Designing an antibody against ubiquitin-like protein 5

A tryptophan, with its broad indole ring, sits beside a tyrosine in a loop of ubiquitin-like protein 5. This loop, the neighbouring strands and a nearby arginine form the site addressed here by an antibody Fv.

Target sequence: MIEVVCNDRLGKKARIKCNTDDTIRDLKKLIAAQTGTRWNKIVLKKWYTIFKDHISLGDYEIHYGMNLELYYQKNRIPSSCPSPSSHPHFPH

Starting antibody: VH: EVKLVESGGGLVQPGGSLKLSCAASGINSDESADSWVRQTPEKRLEWVAYIGNGGKSKYYPDTVKGRFTISRDNAKNSLYLQMSSLRSEDTAMYYCARALLEGPTLELKVVWGAGTTVTVSS VL: DIQMTQSPSSLSASLGGKVTITCKASQDIYGFIAWYQHKPGKGPRLLIQYADDRQPDIPSRFTGSGSGRDYSFSISNLEPEDIAIYYCLQTLSGPTFGGGTQLEIK

The predicted pose of the binder on its target:
Amino acid sequence: MIEVVCNDRLGKKARIKCNTDDTIRDLKKLIAAQTGTRWNKIVLKKWYTIFKDHISLGDYEIHYGMNLELYYQKNRIPSSCPSPSSHPHFPH
Amino acid sequence: EVKLVESGGGLVQPGGSLKLSCAASGINSDESADSWVRQTPEKRLEWVAYIGNGGKSKYYPDTVKGRFTISRDNAKNSLYLQMSSLRSEDTAMYYCARALLEGPTLELKVVWGAGTTVTVSS
Amino acid sequence: DIQMTQSPSSLSASLGGKVTITCKASQDIYGFIAWYQHKPGKGPRLLIQYADDRQPDIPSRFTGSGSGRDYSFSISNLEPEDIAIYYCLQTLSGPTFGGGTQLEIK
């Protein structure tokens, strides 16, 4: 269990408890549940790295307290190849 | 105040090797993203290496992949670019840069050095 | 790699005037573009990120806009200090620069 901080362009923060086995898609769904937006409109990034939906938080080495850049978009950014990580897990 | 100073440039023959250093002073953070960017004699800029996420994420364009290695020593607050198999096309002014997220809104701040010259010539 | 086509390659304009520089990406970049100023003997200077977000110390006479593949950068009320080379940079994936625009003040 880790907590990440997702910061938008307006200075609002979303603090999300998640697992390193979760995928970026799972994290987007957790953010969407907290913020009231749709998960597939969410872009997560750290500087010059767009975090791809199928890759796990652990594979990106995302750690407790890490600040992520949160963007909302009108059109979905195309996904890349899936990670070999664990199964996606949808929150309840 | 964050300040970056490059060193290690010089004249080298094709096929040779060179290691560039970038000494950073000021805030040292595992959350920074550090880069090497070069300006060619034709005034084109090229992002040639980047290292982020505490040193665990690295990127190289195809033009230098396999020949250049970026590394970071957090204890010394220093950034390095190991260059090998140098070609005349690698002649450029090399800049280091540090990207930081600062303040309550995590605004992007990028600090640049003044550059060090690499000349690859017979 | 995402290619950035920047135009024009050079500009000449009068003090107090306005210039516009454009960049076209080889694919949609969703606003992940930055604009840089570069003067001889100095490192590049970030002016604008995410298409239209000026850095805190950058005057409002520098503006950016655009979406999709097509982006613009303008400098109004030109001053002598604005003589420089200007570059767009896509920041979506594997950052790549446009070819640059040399600005002269006549």

All structures and outcomes come from comparing computer-modelled complexes, and none is measured. Numbering runs sequentially along each chain. Antibody residues are marked heavy-chain or light-chain, and the rest belong to the target. Each variant is built on and compared with the incumbent, the best design so far, initially the starting antibody.

What follows from heavy-chain Pro104→Lys with light-chain Thr91→Ile and Leu92→Phe?

Prediction: The variant is a poorer predicted binder. Previously, the proline grazed Gly11 and Lys13, the threonine packed against Tyr48 and made a backbone hydrogen bond to Lys45, and the leucine met Ile50. No reliable pose emerges, so the cause is unresolved.

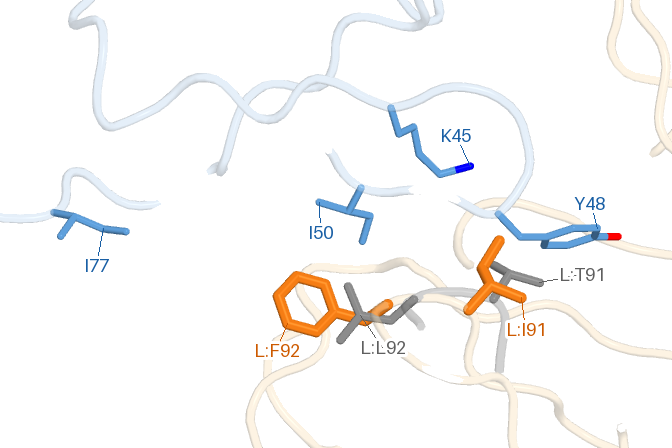
Light-chain Thr91→Ile and Leu92→Phe are shown near Lys45, Tyr48 and Ile50, with old side chains gray, new ones orange and target residues blue. These views use one predicted model apiece and draw its polar contacts as dashes; the text counts only contacts that most of the models share.

How does heavy-chain Leu101→Met fare with light-chain Leu92→Val?

Prediction: The pair is predicted to strengthen binding and is carried forward. In CDR-H3, methionine keeps leucine's contact with Trp47 and also reaches Glu69, while the smaller valine still meets Ile50. Methionine's flexible, unbranched chain may help, though neither edit is tested alone.

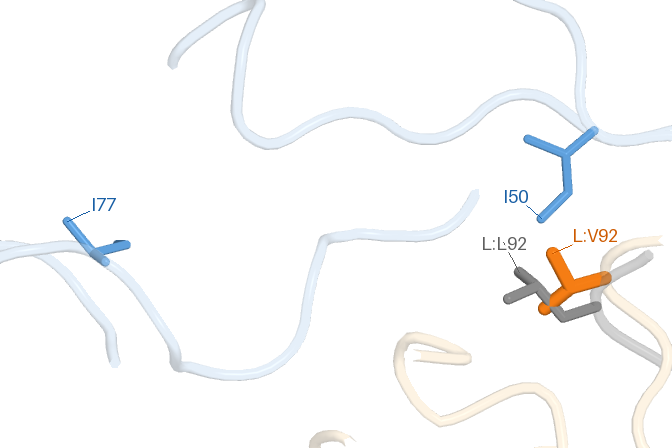
Light-chain Leu92→Val is shown with Ile50 and Ile77.

What about heavy-chain Ala33→Leu and Asn53→Leu with light-chain Thr91→Gly?

Prediction: This variant is predicted to bind much worse. The alanine lay against Trp47, the asparagine brushed Lys46 and Met66, and the threonine met Tyr48. The new arrangement is too uncertain to single out an edit.

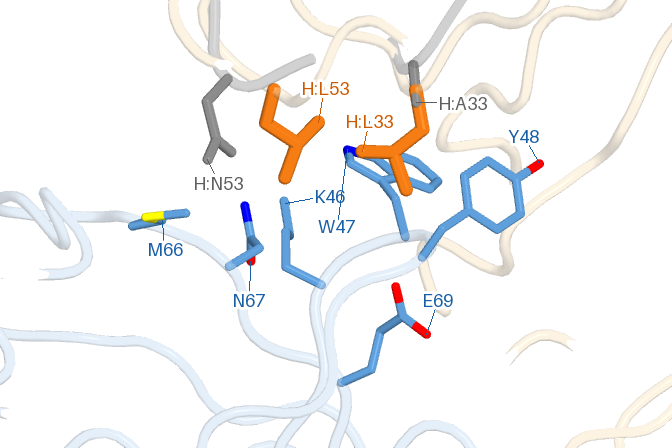
Heavy-chain Ala33→Leu and Asn53→Leu are laid onto the earlier pose near Lys46, Trp47 and Met66.

What does heavy-chain Tyr50→Arg do alone?

Prediction: It is predicted to weaken binding greatly. This CDR-H2 tyrosine packed against Tyr48 and hydrogen-bonded to that residue's backbone and to Thr49. A flexible, charged arginine may not replace those interactions in this design, but the model settles on no dependable pose.

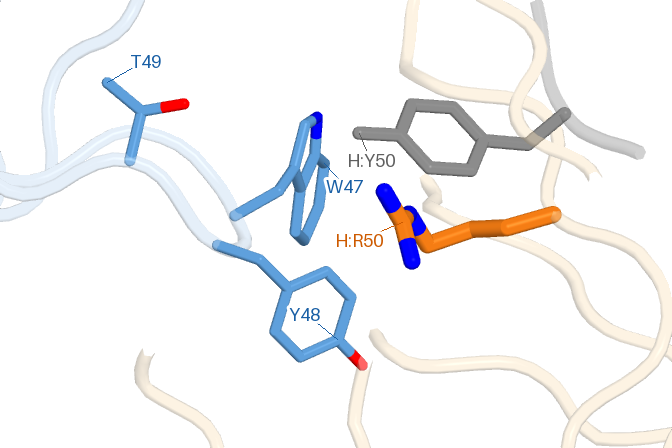
Heavy-chain Tyr50→Arg is shown with Trp47, Tyr48 and Thr49.

How does light-chain Phe32→Pro compare?

Prediction: Predicted binding is about unchanged, and the incumbent stays. The CDR-L1 ring covered Val43, Lys45, Ile50 and Tyr71, whereas proline rests on Thr49. The antibody adopts a different pose, so the tie says little about the ring's worth in the original one.

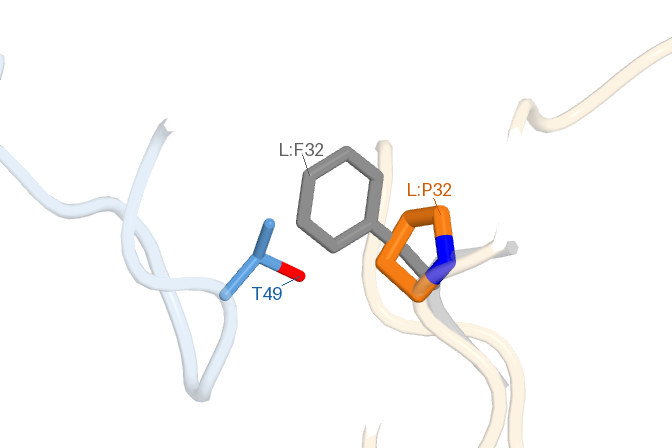
Light-chain Phe32→Pro is shown near Thr49, with the old antibody laid onto the new pose.

What happens with light-chain Tyr30→Leu?

Prediction: The variant is predicted to bind better and becomes the incumbent. The CDR-L1 tyrosine only grazed Gln73, and leucine only grazes Ile50. A smaller nonpolar side chain may suit this edge, but such faint contacts hardly explain the gain.

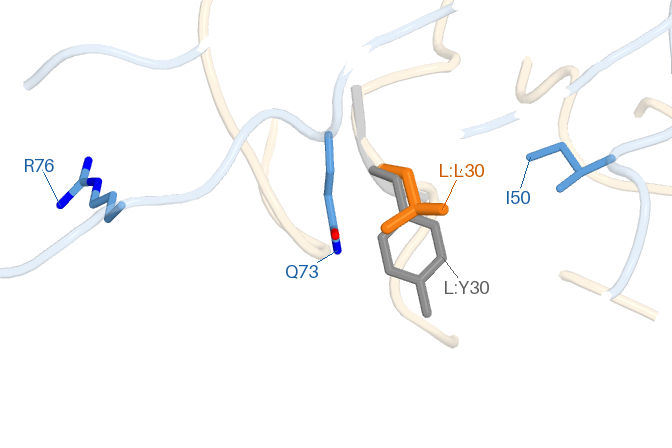
Light-chain Tyr30→Leu is shown with Ile50, Gln73 and Arg76.

What comes of heavy-chain Glu31→Asp, Ala33→Leu and Glu107→Gly?

Prediction: Together they give a better predicted binder, and all are kept. In CDR-H1, aspartate preserves the salt bridge to Lys46, and leucine extends alanine's packing from Trp47 to Tyr48 as well. Neither residue at heavy-chain 107 holds a steady contact, and light-chain Asp53 stops packing against Arg9. Fuller cover of the aromatic pair plausibly helps, although the same leucine appeared earlier in a losing combination.

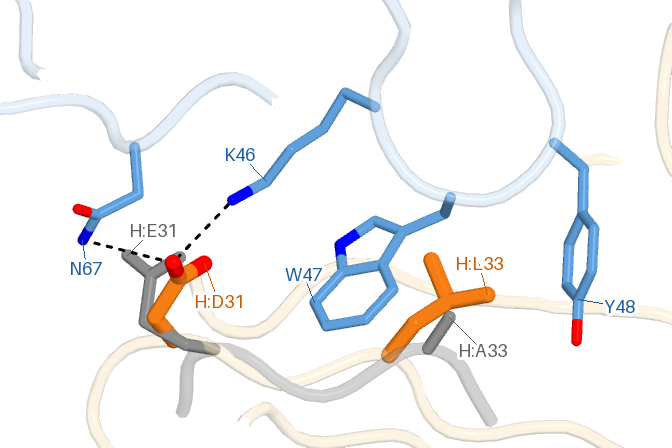
Heavy-chain Glu31→Asp and Ala33→Leu are shown with Lys46, Trp47 and Tyr48.

How do heavy-chain Ala99→Val and Thr105→Met fare with light-chain Pro95→Phe?

Prediction: They are predicted to weaken binding sharply. Valine still meets Trp47, but methionine trades threonine's packing on Leu10 for glancing contact with Arg9 and Gly11. Tyr48 loses both the light-chain proline and heavy-chain framework Trp47. Light-chain Tyr50 gains contacts with Tyr72 and Lys74, and light-chain Asp52 a salt bridge to Lys74, but these apparently cannot offset the losses.

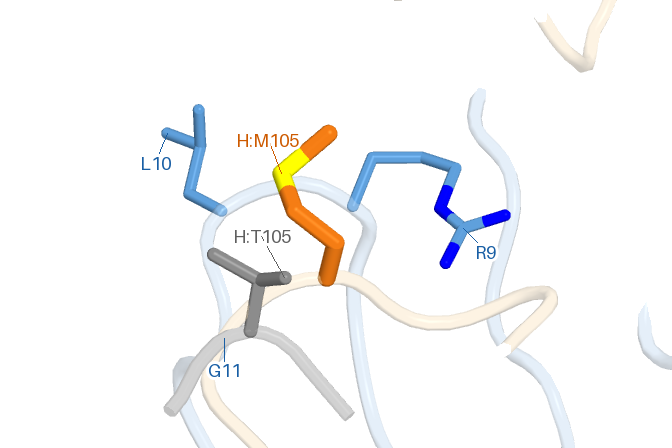
Heavy-chain Thr105→Met is shown with Arg9, Leu10 and Gly11.

What is the effect of heavy-chain Ser32→Tyr with light-chain Asp53→Gly?

Prediction: The pair is predicted to strengthen binding and joins the incumbent. Tyrosine, like serine, merely brushes Trp47, while glycine gives up a CDR-L2 salt bridge to Arg9. The contacts leave the gain unexplained, but that bridge seems dispensable.

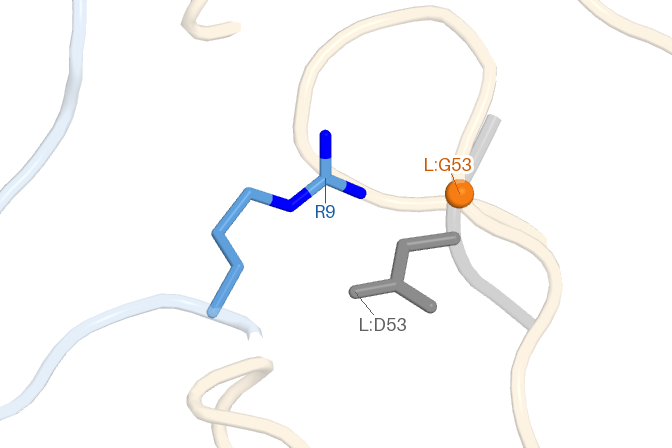
Light-chain Asp53→Gly is shown with Arg9.

What about light-chain Tyr50→Gly?

Prediction: This is a far poorer predicted binder. The CDR-L2 ring packed against Arg9 and Tyr71, whereas glycine just grazes Arg9, and heavy-chain Met101 also loses Asn67. An aromatic face suits both arginine's flat charged group and another ring, which probably explains the cost.

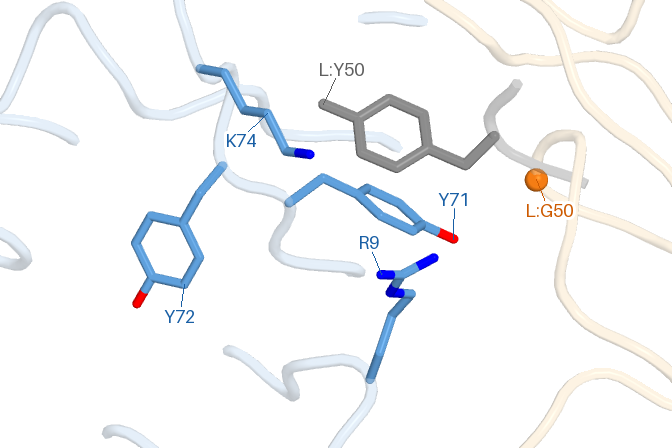
Light-chain Tyr50→Gly is shown with Arg9 and Tyr71.

How do heavy-chain Tyr32→Arg and Met101→Trp compare?

Prediction: The variant is predicted to bind worse. Arginine skims Trp47 as tyrosine did. The new tryptophan retains methionine's contacts with Asn7, Trp47 and Glu69 but loses Asn67. A rigid ring may fit these strands less well, though the added charge could also matter.

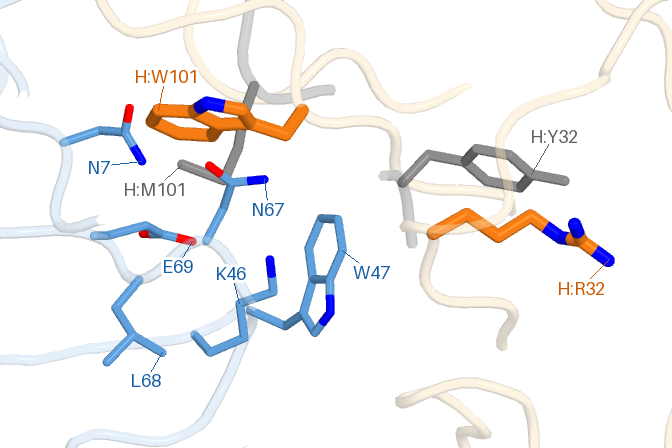
Heavy-chain Tyr32→Arg and Met101→Trp are shown with Asn7, Trp47, Asn67 and Glu69.

What follows from heavy-chain Tyr50→Arg, Leu100→Phe and Leu108→Ile?

Prediction: Predicted binding stays about level, so none is adopted. Arginine packs against Tyr48 as tyrosine did, phenylalanine brushes Trp47 as leucine did, and isoleucine keeps Trp47 while adding Glu69. The tyrosine's earlier hydrogen bonds are absent from this incumbent, which may make arginine less costly now, or the accompanying edits may compensate.

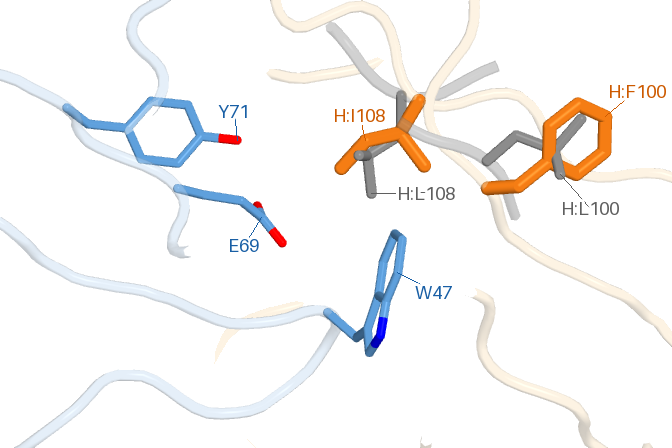
Heavy-chain Leu100→Phe and Leu108→Ile are shown with Trp47, Glu69 and Tyr71.

What do heavy-chain Tyr50→Asn and Leu106→Glu do with light-chain Tyr50→Asp?

Prediction: They are predicted to weaken binding severely. Asparagine retains only a trace of the Tyr48 contact, glutamate loses leucine's packing on Asn7, Asp8 and Arg9, and aspartate merely skims Arg9 and Tyr71. The pose shifts, and heavy-chain Met101 leaves Asn67. Neither acid forms a salt bridge with Arg9, suggesting that nearby charge is no substitute for packing.

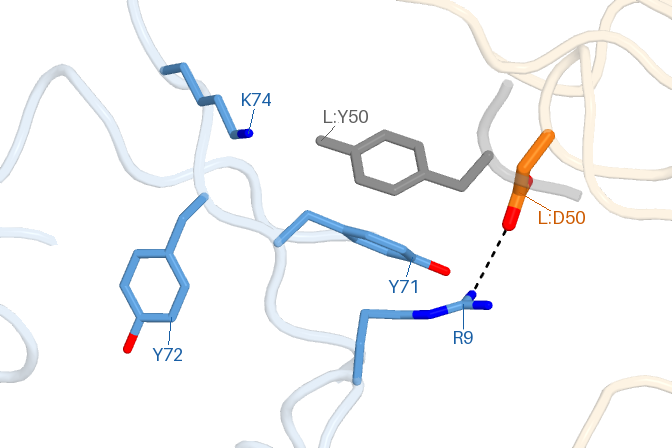
Light-chain Tyr50→Asp is shown with Arg9 and Tyr71.

How does heavy-chain Asp31→Phe fare with heavy-chain Leu106→Phe?

Prediction: The result is a poorer predicted binder. Aspartate's salt bridge to Lys46 and hydrogen bond to Asn67 give way to glancing contacts, since phenylalanine can form neither bond. The other new ring keeps Asn7 but loses Asp8 and Arg9. Either loss could be responsible.

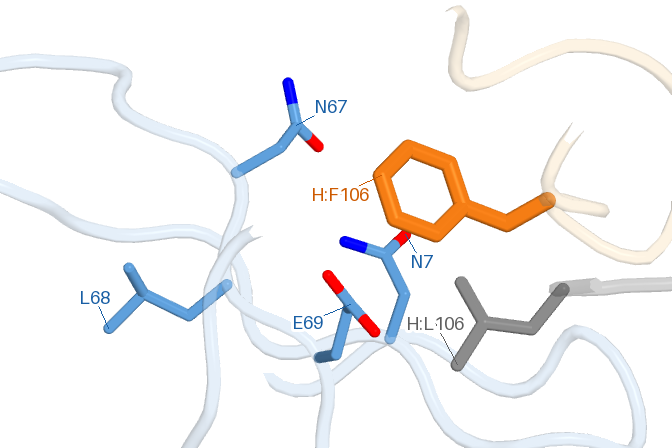
Heavy-chain Leu106→Phe is shown near Asn7 and Asn67, with the old antibody laid onto the new pose.

What happens with heavy-chain Thr105→Val?

Prediction: Predicted binding hardly moves, and the incumbent remains. Threonine brushed Arg9, Leu10 and Gly11, and the similarly shaped valine brushes Arg9. The hydroxyl appears to contribute little.

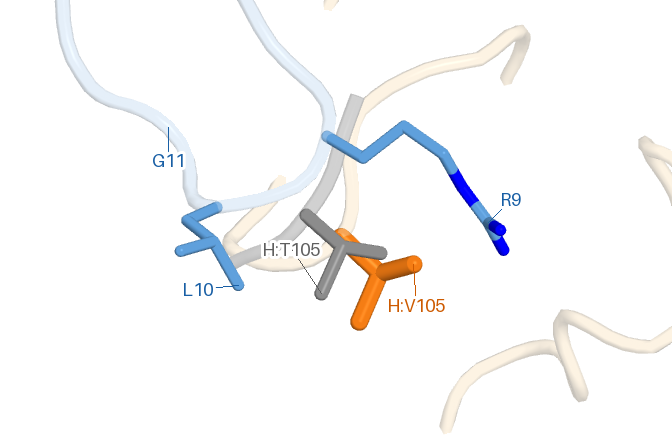
Heavy-chain Thr105→Val is shown with Arg9, Leu10 and Gly11.

What comes of heavy-chain Asp31→Pro and Leu33→Gly?

Prediction: The variant is predicted to bind far worse and is not adopted. The edits remove the carboxylate that engaged Lys46 and Asn67 and the side chain that covered Trp47 and Tyr48. They could also reshape CDR-H1, but no trustworthy pose is available to tell.

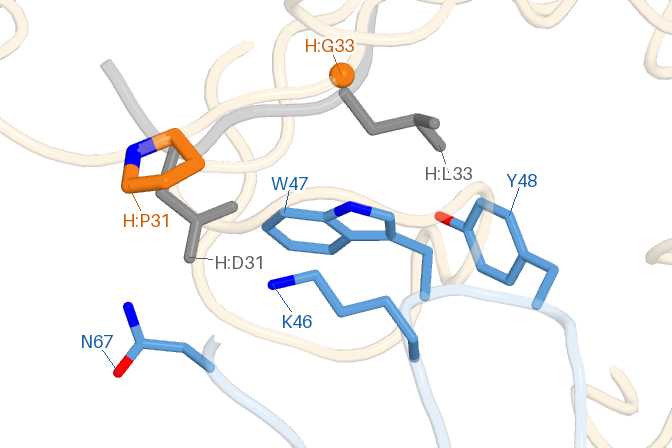
Heavy-chain Asp31→Pro and Leu33→Gly are laid onto the earlier pose near Lys46, Trp47, Tyr48 and Asn67.

The best design carries heavy-chain Glu31→Asp, Ser32→Tyr, Ala33→Leu, Leu101→Met and Glu107→Gly, with light-chain Tyr30→Leu, Asp53→Gly and Leu92→Val. It is predicted to bind far better than the starting antibody, and its modelled interface is moderately confident.

Final antibody: VH: EVKLVESGGGLVQPGGSLKLSCAASGINSDDYLDSWVRQTPEKRLEWVAYIGNGGKSKYYPDTVKGRFTISRDNAKNSLYLQMSSLRSEDTAMYYCARALMEGPTLGLKVVWGAGTTVTVSS VL: DIQMTQSPSSLSASLGGKVTITCKASQDILGFIAWYQHKPGKGPRLLIQYADGRQPDIPSRFTGSGSGRDYSFSISNLEPEDIAIYYCLQTVSGPTFGGGTQLEIK

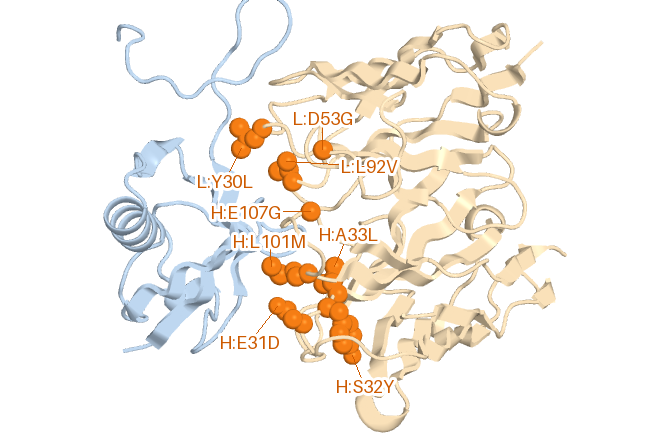
The whole final complex is shown with the target pale blue, the antibody pale orange and side chains that differ from the start as orange spheres.

The predictions favor close, largely nonpolar packing around the target's Trp47 and Tyr48. Heavy-chain Leu33 spans both. Heavy-chain Ala99, Met101 and Leu108 meet Trp47, while heavy-chain Trp47 and Tyr50 and light-chain Thr91 and Pro95 surround Tyr48. On the flanks, they favor an acid at heavy-chain 31 for Lys46, an aromatic ring at light-chain 50 for Arg9 and Tyr71, and leucine at heavy-chain 106 along Asn7 to Arg9. In this pose, light-chain Phe32 and Val92 cover the hydrophobic patch around Ile50.

The predictions argue most clearly against stripping the ring from light-chain 50. On the less certain evidence of combined edits, they also disfavor uncovering Tyr48, removing the acid at heavy-chain 31, replacing light-chain Thr91, and putting bulky rings at heavy-chain 101 or 106.